The target is branched-chain-amino-acid aminotransferase.

Target sequence: MATMDKVFSGYNERKVILDKKDNPFADGVAFIDGELVPLANARIPLLDEGFLHSDLTYDVPSVWDGRFFRLDDHFNRLEASCIKMRLKIPLPREEVKRTLLEMLAKSGIRDAFVELIVTRGMKGVRGNKPEDLLNNTLYLIVMP

Starting binder: MKDYEEKSEEEKELVREAKSLFIDVALKQDIDEIGEAAGVLRWINYASPEEHEEYIELFKEELKKN

A model of the two together, with the target as the first chain:
Amino acid sequence: MATMDKVFSGYNERKVILDKKDNPFADGVAFIDGELVPLANARIPLLDEGFLHSDLTYDVPSVWDGRFFRLDDHFNRLEASCIKMRLKIPLPREEVKRTLLEMLAKSGIRDAFVELIVTRGMKGVRGNKPEDLLNNTLYLIVMP
Amino acid sequence: MKDYEEKSEEEKELVREAKSLFIDVALKQDIDEIGEAAGVLRWINYASPEEHEEYIELFKEELKKN
Repeated sequence: MATMDKVFSGYNERKVILDKKDNPFADGVAFIDGELVPLANARIPLLDEGFLHSDLTYDVPSVWDGRFFRLDDHFNRLEASCIKMRLKIPLPREEVKRTLLEMLAKSGIRDAFVELIVTRGMKGVRGNKPEDLLNNTLYLIVMP
Repeated sequence: MKDYEEKSEEEKELVREAKSLFIDVALKQDIDEIGEAAGVLRWINYASPEEHEEYIELFKEELKKN
């Protein structure tokens, strides 16, 4: 990719400097309620059915030397598990990938485990209709 | 290198555009290389406005290819 060489060269010349500390996300990042937070500060509601009753499924892609390993296979397996449990991933796959890129960029982590977690979501206060079971929650974690 | 928080709003707009276009390129080409892609995204926060303008043009050209 000759046209992209300049961009990658710019990064490669500076990546040692970019790895400097003083980054609150350096030890991990969580995606919760549409926001990125340092992993040490991540909190979930107790009434999320994933915590309360283990009503969740997940998959754990990895990142090695800055590259995902078989990411689409992990999404396919997560989606199959979601179908089996009557869950839905509440964001399009492309948007999840964009979020994972930002989480890795914000942290600077190059060797990571990534948690893709789908829960049933918040416990209802009245009548549990079948369609209420599809108001699901996505949590993402990037950790070294 | 100027931290993102120190950039003007005009400079921040260039950062956001460059990052958005680069993510599009990365997703189109090979998601398994996003570790290098994520490194480039981190670099873009620190690049100069002149570099951002050049990168934006390169990314747009890359996205036109099929």

Every structure and binding outcome here comes from computation, and nothing was measured.

The first trial made the mutation W43->L in the binder's second helix, where the tryptophan lay against G10, Y11 and R14 of the target. In this variant, the predicted interaction with the target was weakened. The complex could no longer be modelled with confidence. A leucine probably could not cover the stretch of target helix that the broad indole ring had spanned.

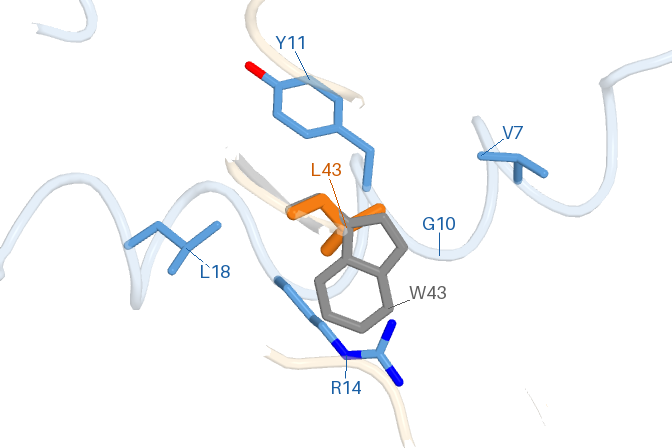
W43->L beside target residues G10, Y11 and R14, with the old side chain in gray, the new one in orange and the target's residues in blue. Only one of the repeated predictions is pictured each time, with dashes for its possible hydrogen bonds; a bond that most other predictions lack is treated as absent in the text.

Next came A38->I, in the same helix, at an alanine that touched the target's L104. Carrying it, the binder was predicted to bind less well than the current lead, still the starting design. No reliable arrangement of the two chains emerged. Isoleucine is hydrophobic like L104, but its branched side chain may have needed more room than the site offered.

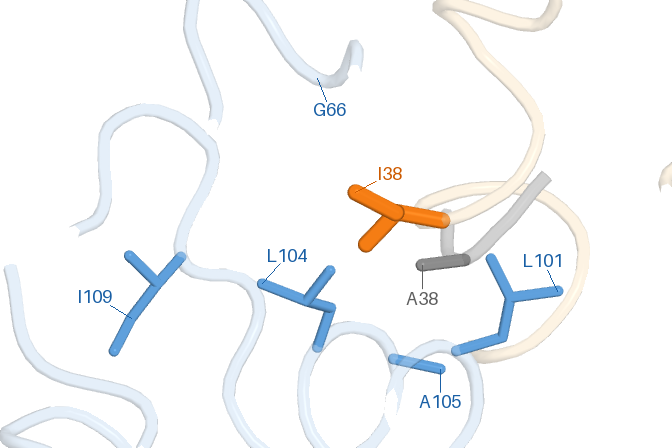
A38->I with target residues L101, L104 and A105.

E62->D shortened a glutamate in the binder's third helix that hydrogen-bonded to the target's T3. The prediction was a step back from the current lead. The binder's placement became uncertain. Since the charge was unchanged, the shorter reach toward T3 was a plausible cause.

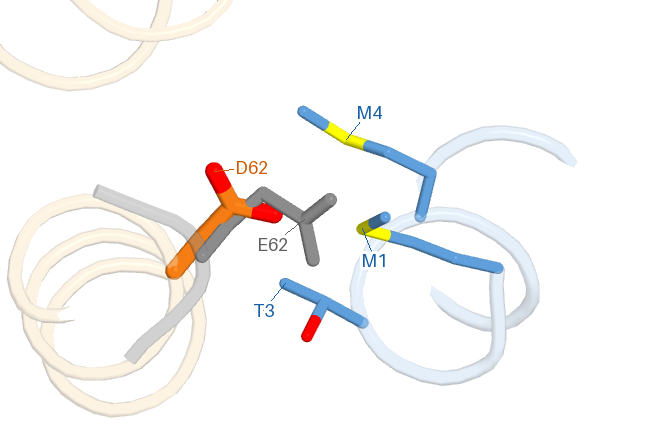
E62->D near target residues M1, T3 and M4.

D32->I replaced an aspartate in the loop between the binder's first two helices, where it rested on the target's F68. For predicted binding, the mutation was severely detrimental. The model gave no trustworthy pose. A greasy residue might seem a natural partner for phenylalanine, but this spot may have needed a polar group to meet the nearby target backbone.

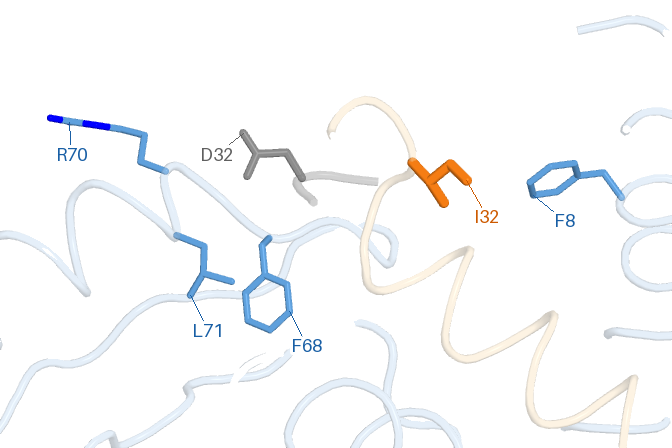
D32->I laid onto the earlier design's pose, with target residues F68, R70 and L71.

In the same binder loop, E36->K reversed the charge of a glutamate that leaned on the target's Y11. The modelled interaction was weakened. There was no dependable structure to inspect, though the target's R67 and R110 lay nearby and could have repelled a lysine.

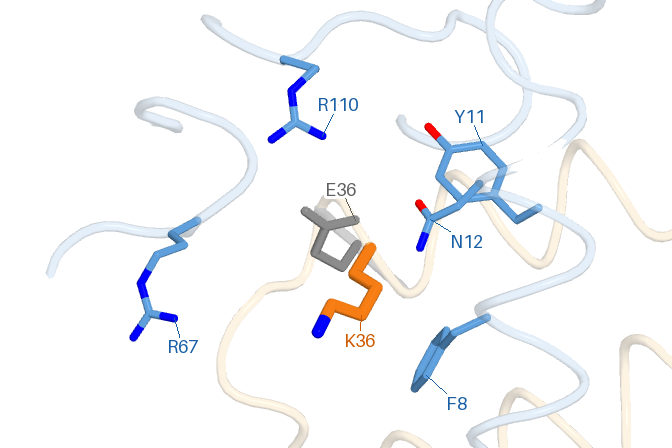
E36->K among target residues Y11, R67 and R110.

V40->L enlarged a valine in the binder's second helix that sat against the target's F8 and Y11. With leucine there, predicted binding was impaired relative to the current lead. The chains found no convincing fit. Both residues are hydrophobic, so size or shape was the likelier problem beside these aromatic rings.

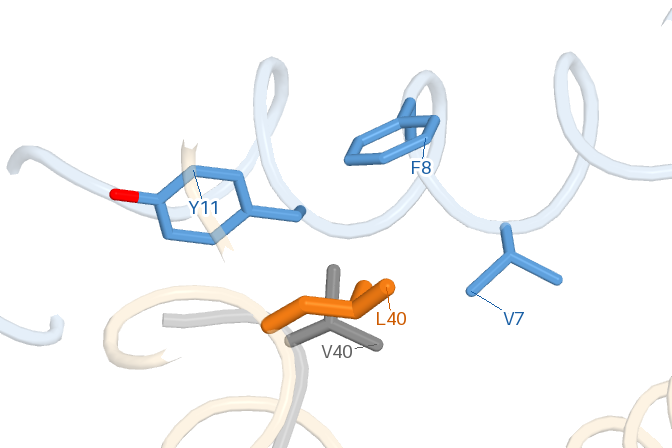
V40->L with target residues V7, F8 and Y11.

F59->R changed a phenylalanine in the binder's third helix that nestled against M4 and V7 of the target. The computed result was a large regression from the current lead. The binding pose was left unresolved. Arginine presumably brought a charge that was costly to bury on this nonpolar patch, while giving up the ring that had covered it.

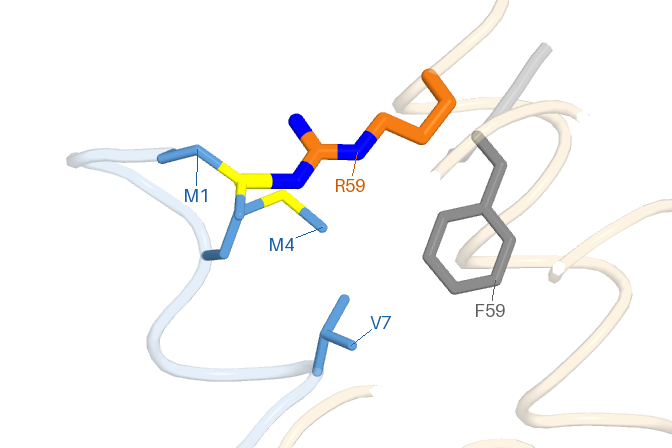
F59->R near target residues M1, M4 and V7.

E36->V returned to the binder's loop glutamate beside the target's Y11, this time with a small hydrophobic residue. Its predicted effect on binding was detrimental. Again the complex was too uncertain to read. As valine brought no positive charge, repulsion alone could not explain both mutations here, which suggested that the glutamate itself contributed something.

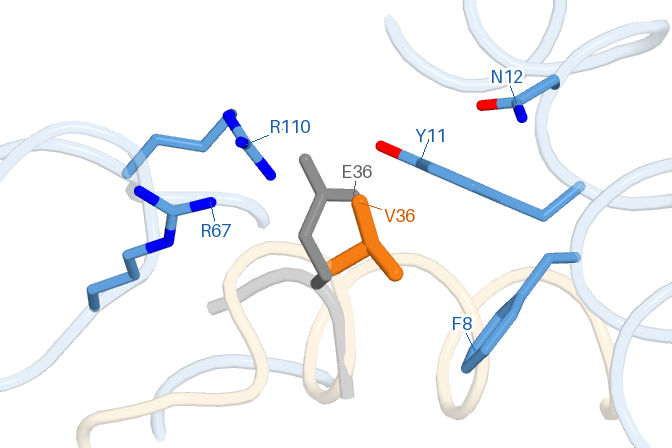
E36->V with target residues F8, Y11 and R110.

A37->I added bulk at the start of the binder's second helix, where the alanine only grazed the target's L101. In this variant, the computed interaction was weakened. No well-defined pose resulted. As with neighboring A38, a light contact did not necessarily mean that there was space to fill.

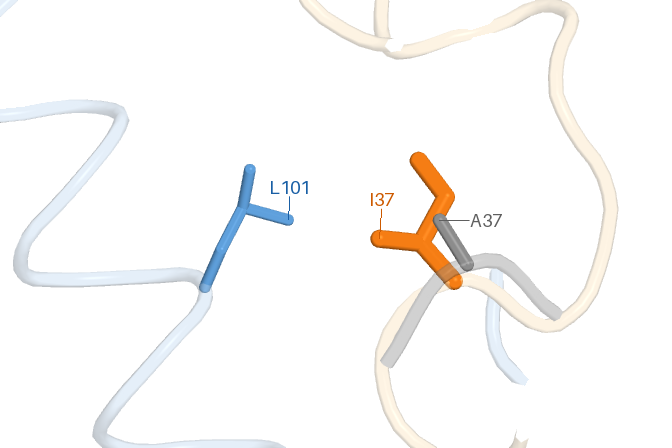
A37->I beside target residue L101.

I23->L moved a branch point in the binder's first helix, where the isoleucine contacted the target's R98 and L101. Carrying it, the binder was predicted to bind far better, and it became the current lead. L23 kept the contact with L101 but let go of R98. Elsewhere, the binder's A37 settled onto L101 and its E36 reached the target's G66, while its L27 left the target's E94. Leucine suits a helix better than isoleucine does and may have let the binder seat more snugly, although these modest shifts did not fully explain so large a gain.

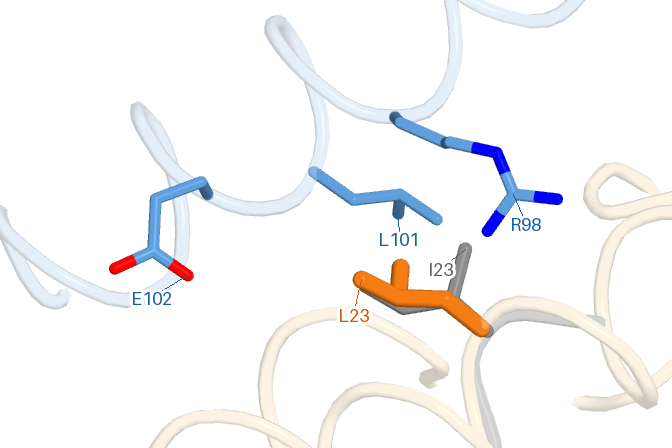
I23->L with target residues R98, L101 and E102.

With L23 now in place, I34->N put a polar residue in the binder's loop, where isoleucine touched the target's M1 and F8. The prediction marked a regression from the current lead. N34 merely brushed the target's R67. The backbone of the binder's G35 gained a hydrogen bond to the target's R110, but the binder's V25 lost M4, its E36 stopped packing against Y11, and its D32 lost a hydrogen bond to the L71 backbone. The isoleucine had probably acted as a hydrophobic anchor for the loop.

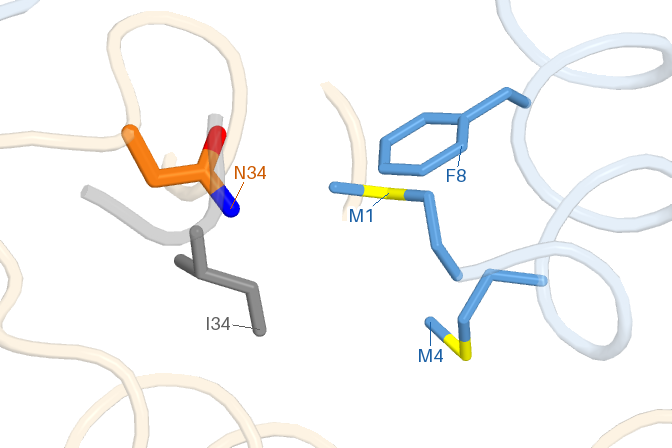
I34->N near target residues M1, M4 and F8.

E36->D kept the negative charge on a shorter side chain. In the current lead, the binder's E36 touched the target's Y11 and G66, hydrogen-bonded to Y11, and formed salt bridges with K15 and R110. As far as predicted binding went, the mutation was detrimental. D36 held on to Y11 and R110 but lost K15 and G66, and the binder's F22 came away from the target's F8. Taken with the lysine and valine results, this suggested that the position needed both a negative charge and glutamate's length.

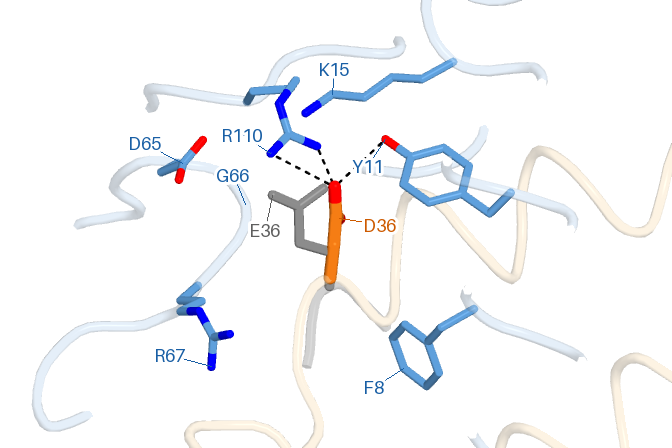
E36->D among target residues Y11, K15, G66 and R110.

E51->H replaced a glutamate in the binder's third helix that formed a salt bridge with the target's R14. The predicted interaction was greatly weakened. H51 made no lasting contact with the target. The binder's E36 picked up F8 but lost G66, its A37 lost L101, and its R42 no longer packed against A105. A mostly neutral histidine could not replace the charge pairing, which may have helped hold the wider interface in position.

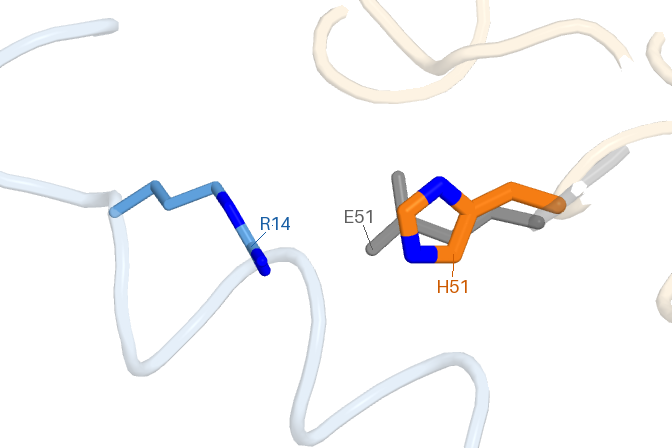
E51->H beside target residue R14.

E62->Q swapped an acid for an amide at a binder residue that hydrogen-bonded to the target's T3 and, in the current lead, also touched M4. Carrying it, the binder was badly impaired in predicted binding. Q62 only skimmed the target's M1 and T3. The binder's L27 regained E94, but its D32 lost the bond to the L71 backbone and its E36 lost G66. Aspartate had kept the charge and glutamine the length, so the position appeared to need both.

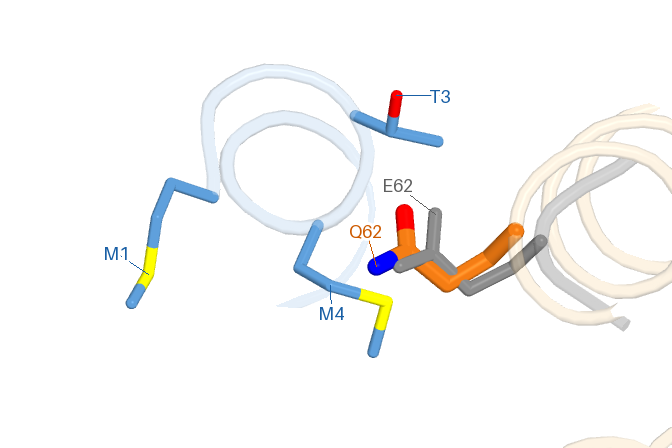
E62->Q with target residues M1, T3 and M4.

E61->Q made the same swap one residue earlier in the binder's helix, at a glutamate with no persistent target contact. The prediction showed essentially no change, and the current lead was kept. Q61 also stayed clear of the target, which was probably why losing this charge mattered so little.

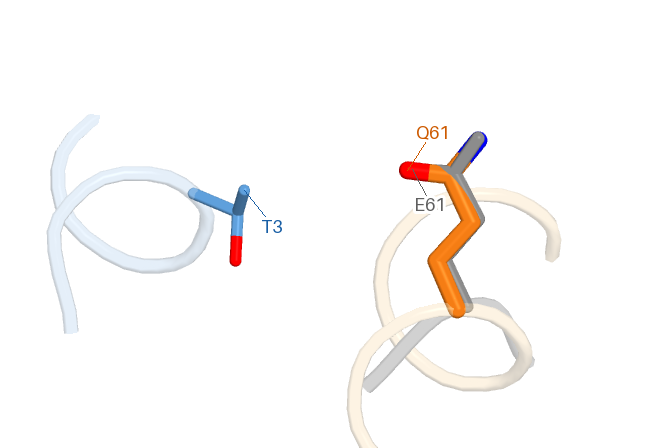
E61->Q with target residue T3.

D32->E lengthened the binder's loop aspartate, which in the current lead touched the target's F68 and hydrogen-bonded to the backbone of L71. For predicted binding, the mutation was beneficial, and this variant became the current lead. E32 kept both interactions, added a contact with F69 and a hydrogen bond to the R70 backbone, and used its own backbone to bond with R67. Elsewhere, the binder's R42 gained a hydrogen bond to the backbone of the target's K106. The extra methylene probably let the carboxylate reach further along the target's loop, making bonds that the earlier isoleucine side chain could not offer.

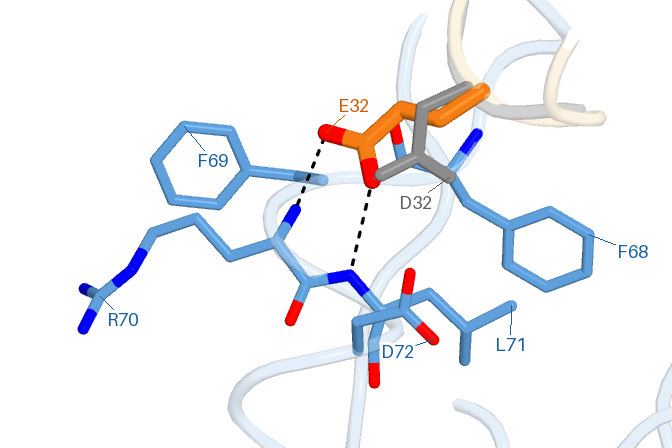
D32->E with target residues F68, F69, R70 and L71.

The best design overall carried I23->L and D32->E. It had a confidently modelled interface and was predicted to bind far better than the starting binder.

Final binder: MKDYEEKSEEEKELVREAKSLFLDVALKQDIEEIGEAAGVLRWINYASPEEHEEYIELFKEELKKN

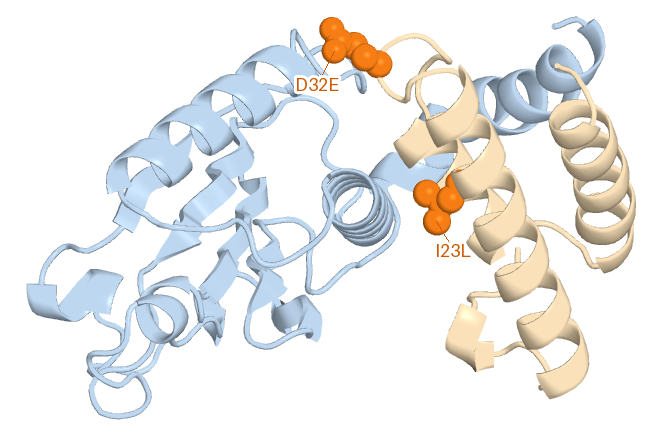
The whole final complex, with the target in pale blue, the binder in pale orange and the side chains that differ from the start as orange spheres.

For this target, the predictions favored closely fitted hydrophobic residues against its helices. On the binder, that meant a large aromatic W43 over G10, Y11 and R14, F59 against M4 and V7, and I34 and V40 against F8. Across the target's L101 and L104, they favored leucine at binder position 23 and small alanines at 37 and 38. The binder's F22, I31, L41 and R42 also contributed contacts in the model, but were never varied.

The polar positions favored glutamate: binder E32 along the target's loop from R67 to L71, E36 between Y11, K15 and R110, E51 opposite R14, and E62 near T3 and M4, though only its M4 contact remained in the final model. The predictions argued against adding bulk at 37, 38 or 40, shrinking W43, putting polar or charged residues at 34 or 59, and removing the charge from those glutamates. Even aspartate fared worse than glutamate wherever the two were compared, while position 61, which made no steady contact, tolerated the loss of its charge.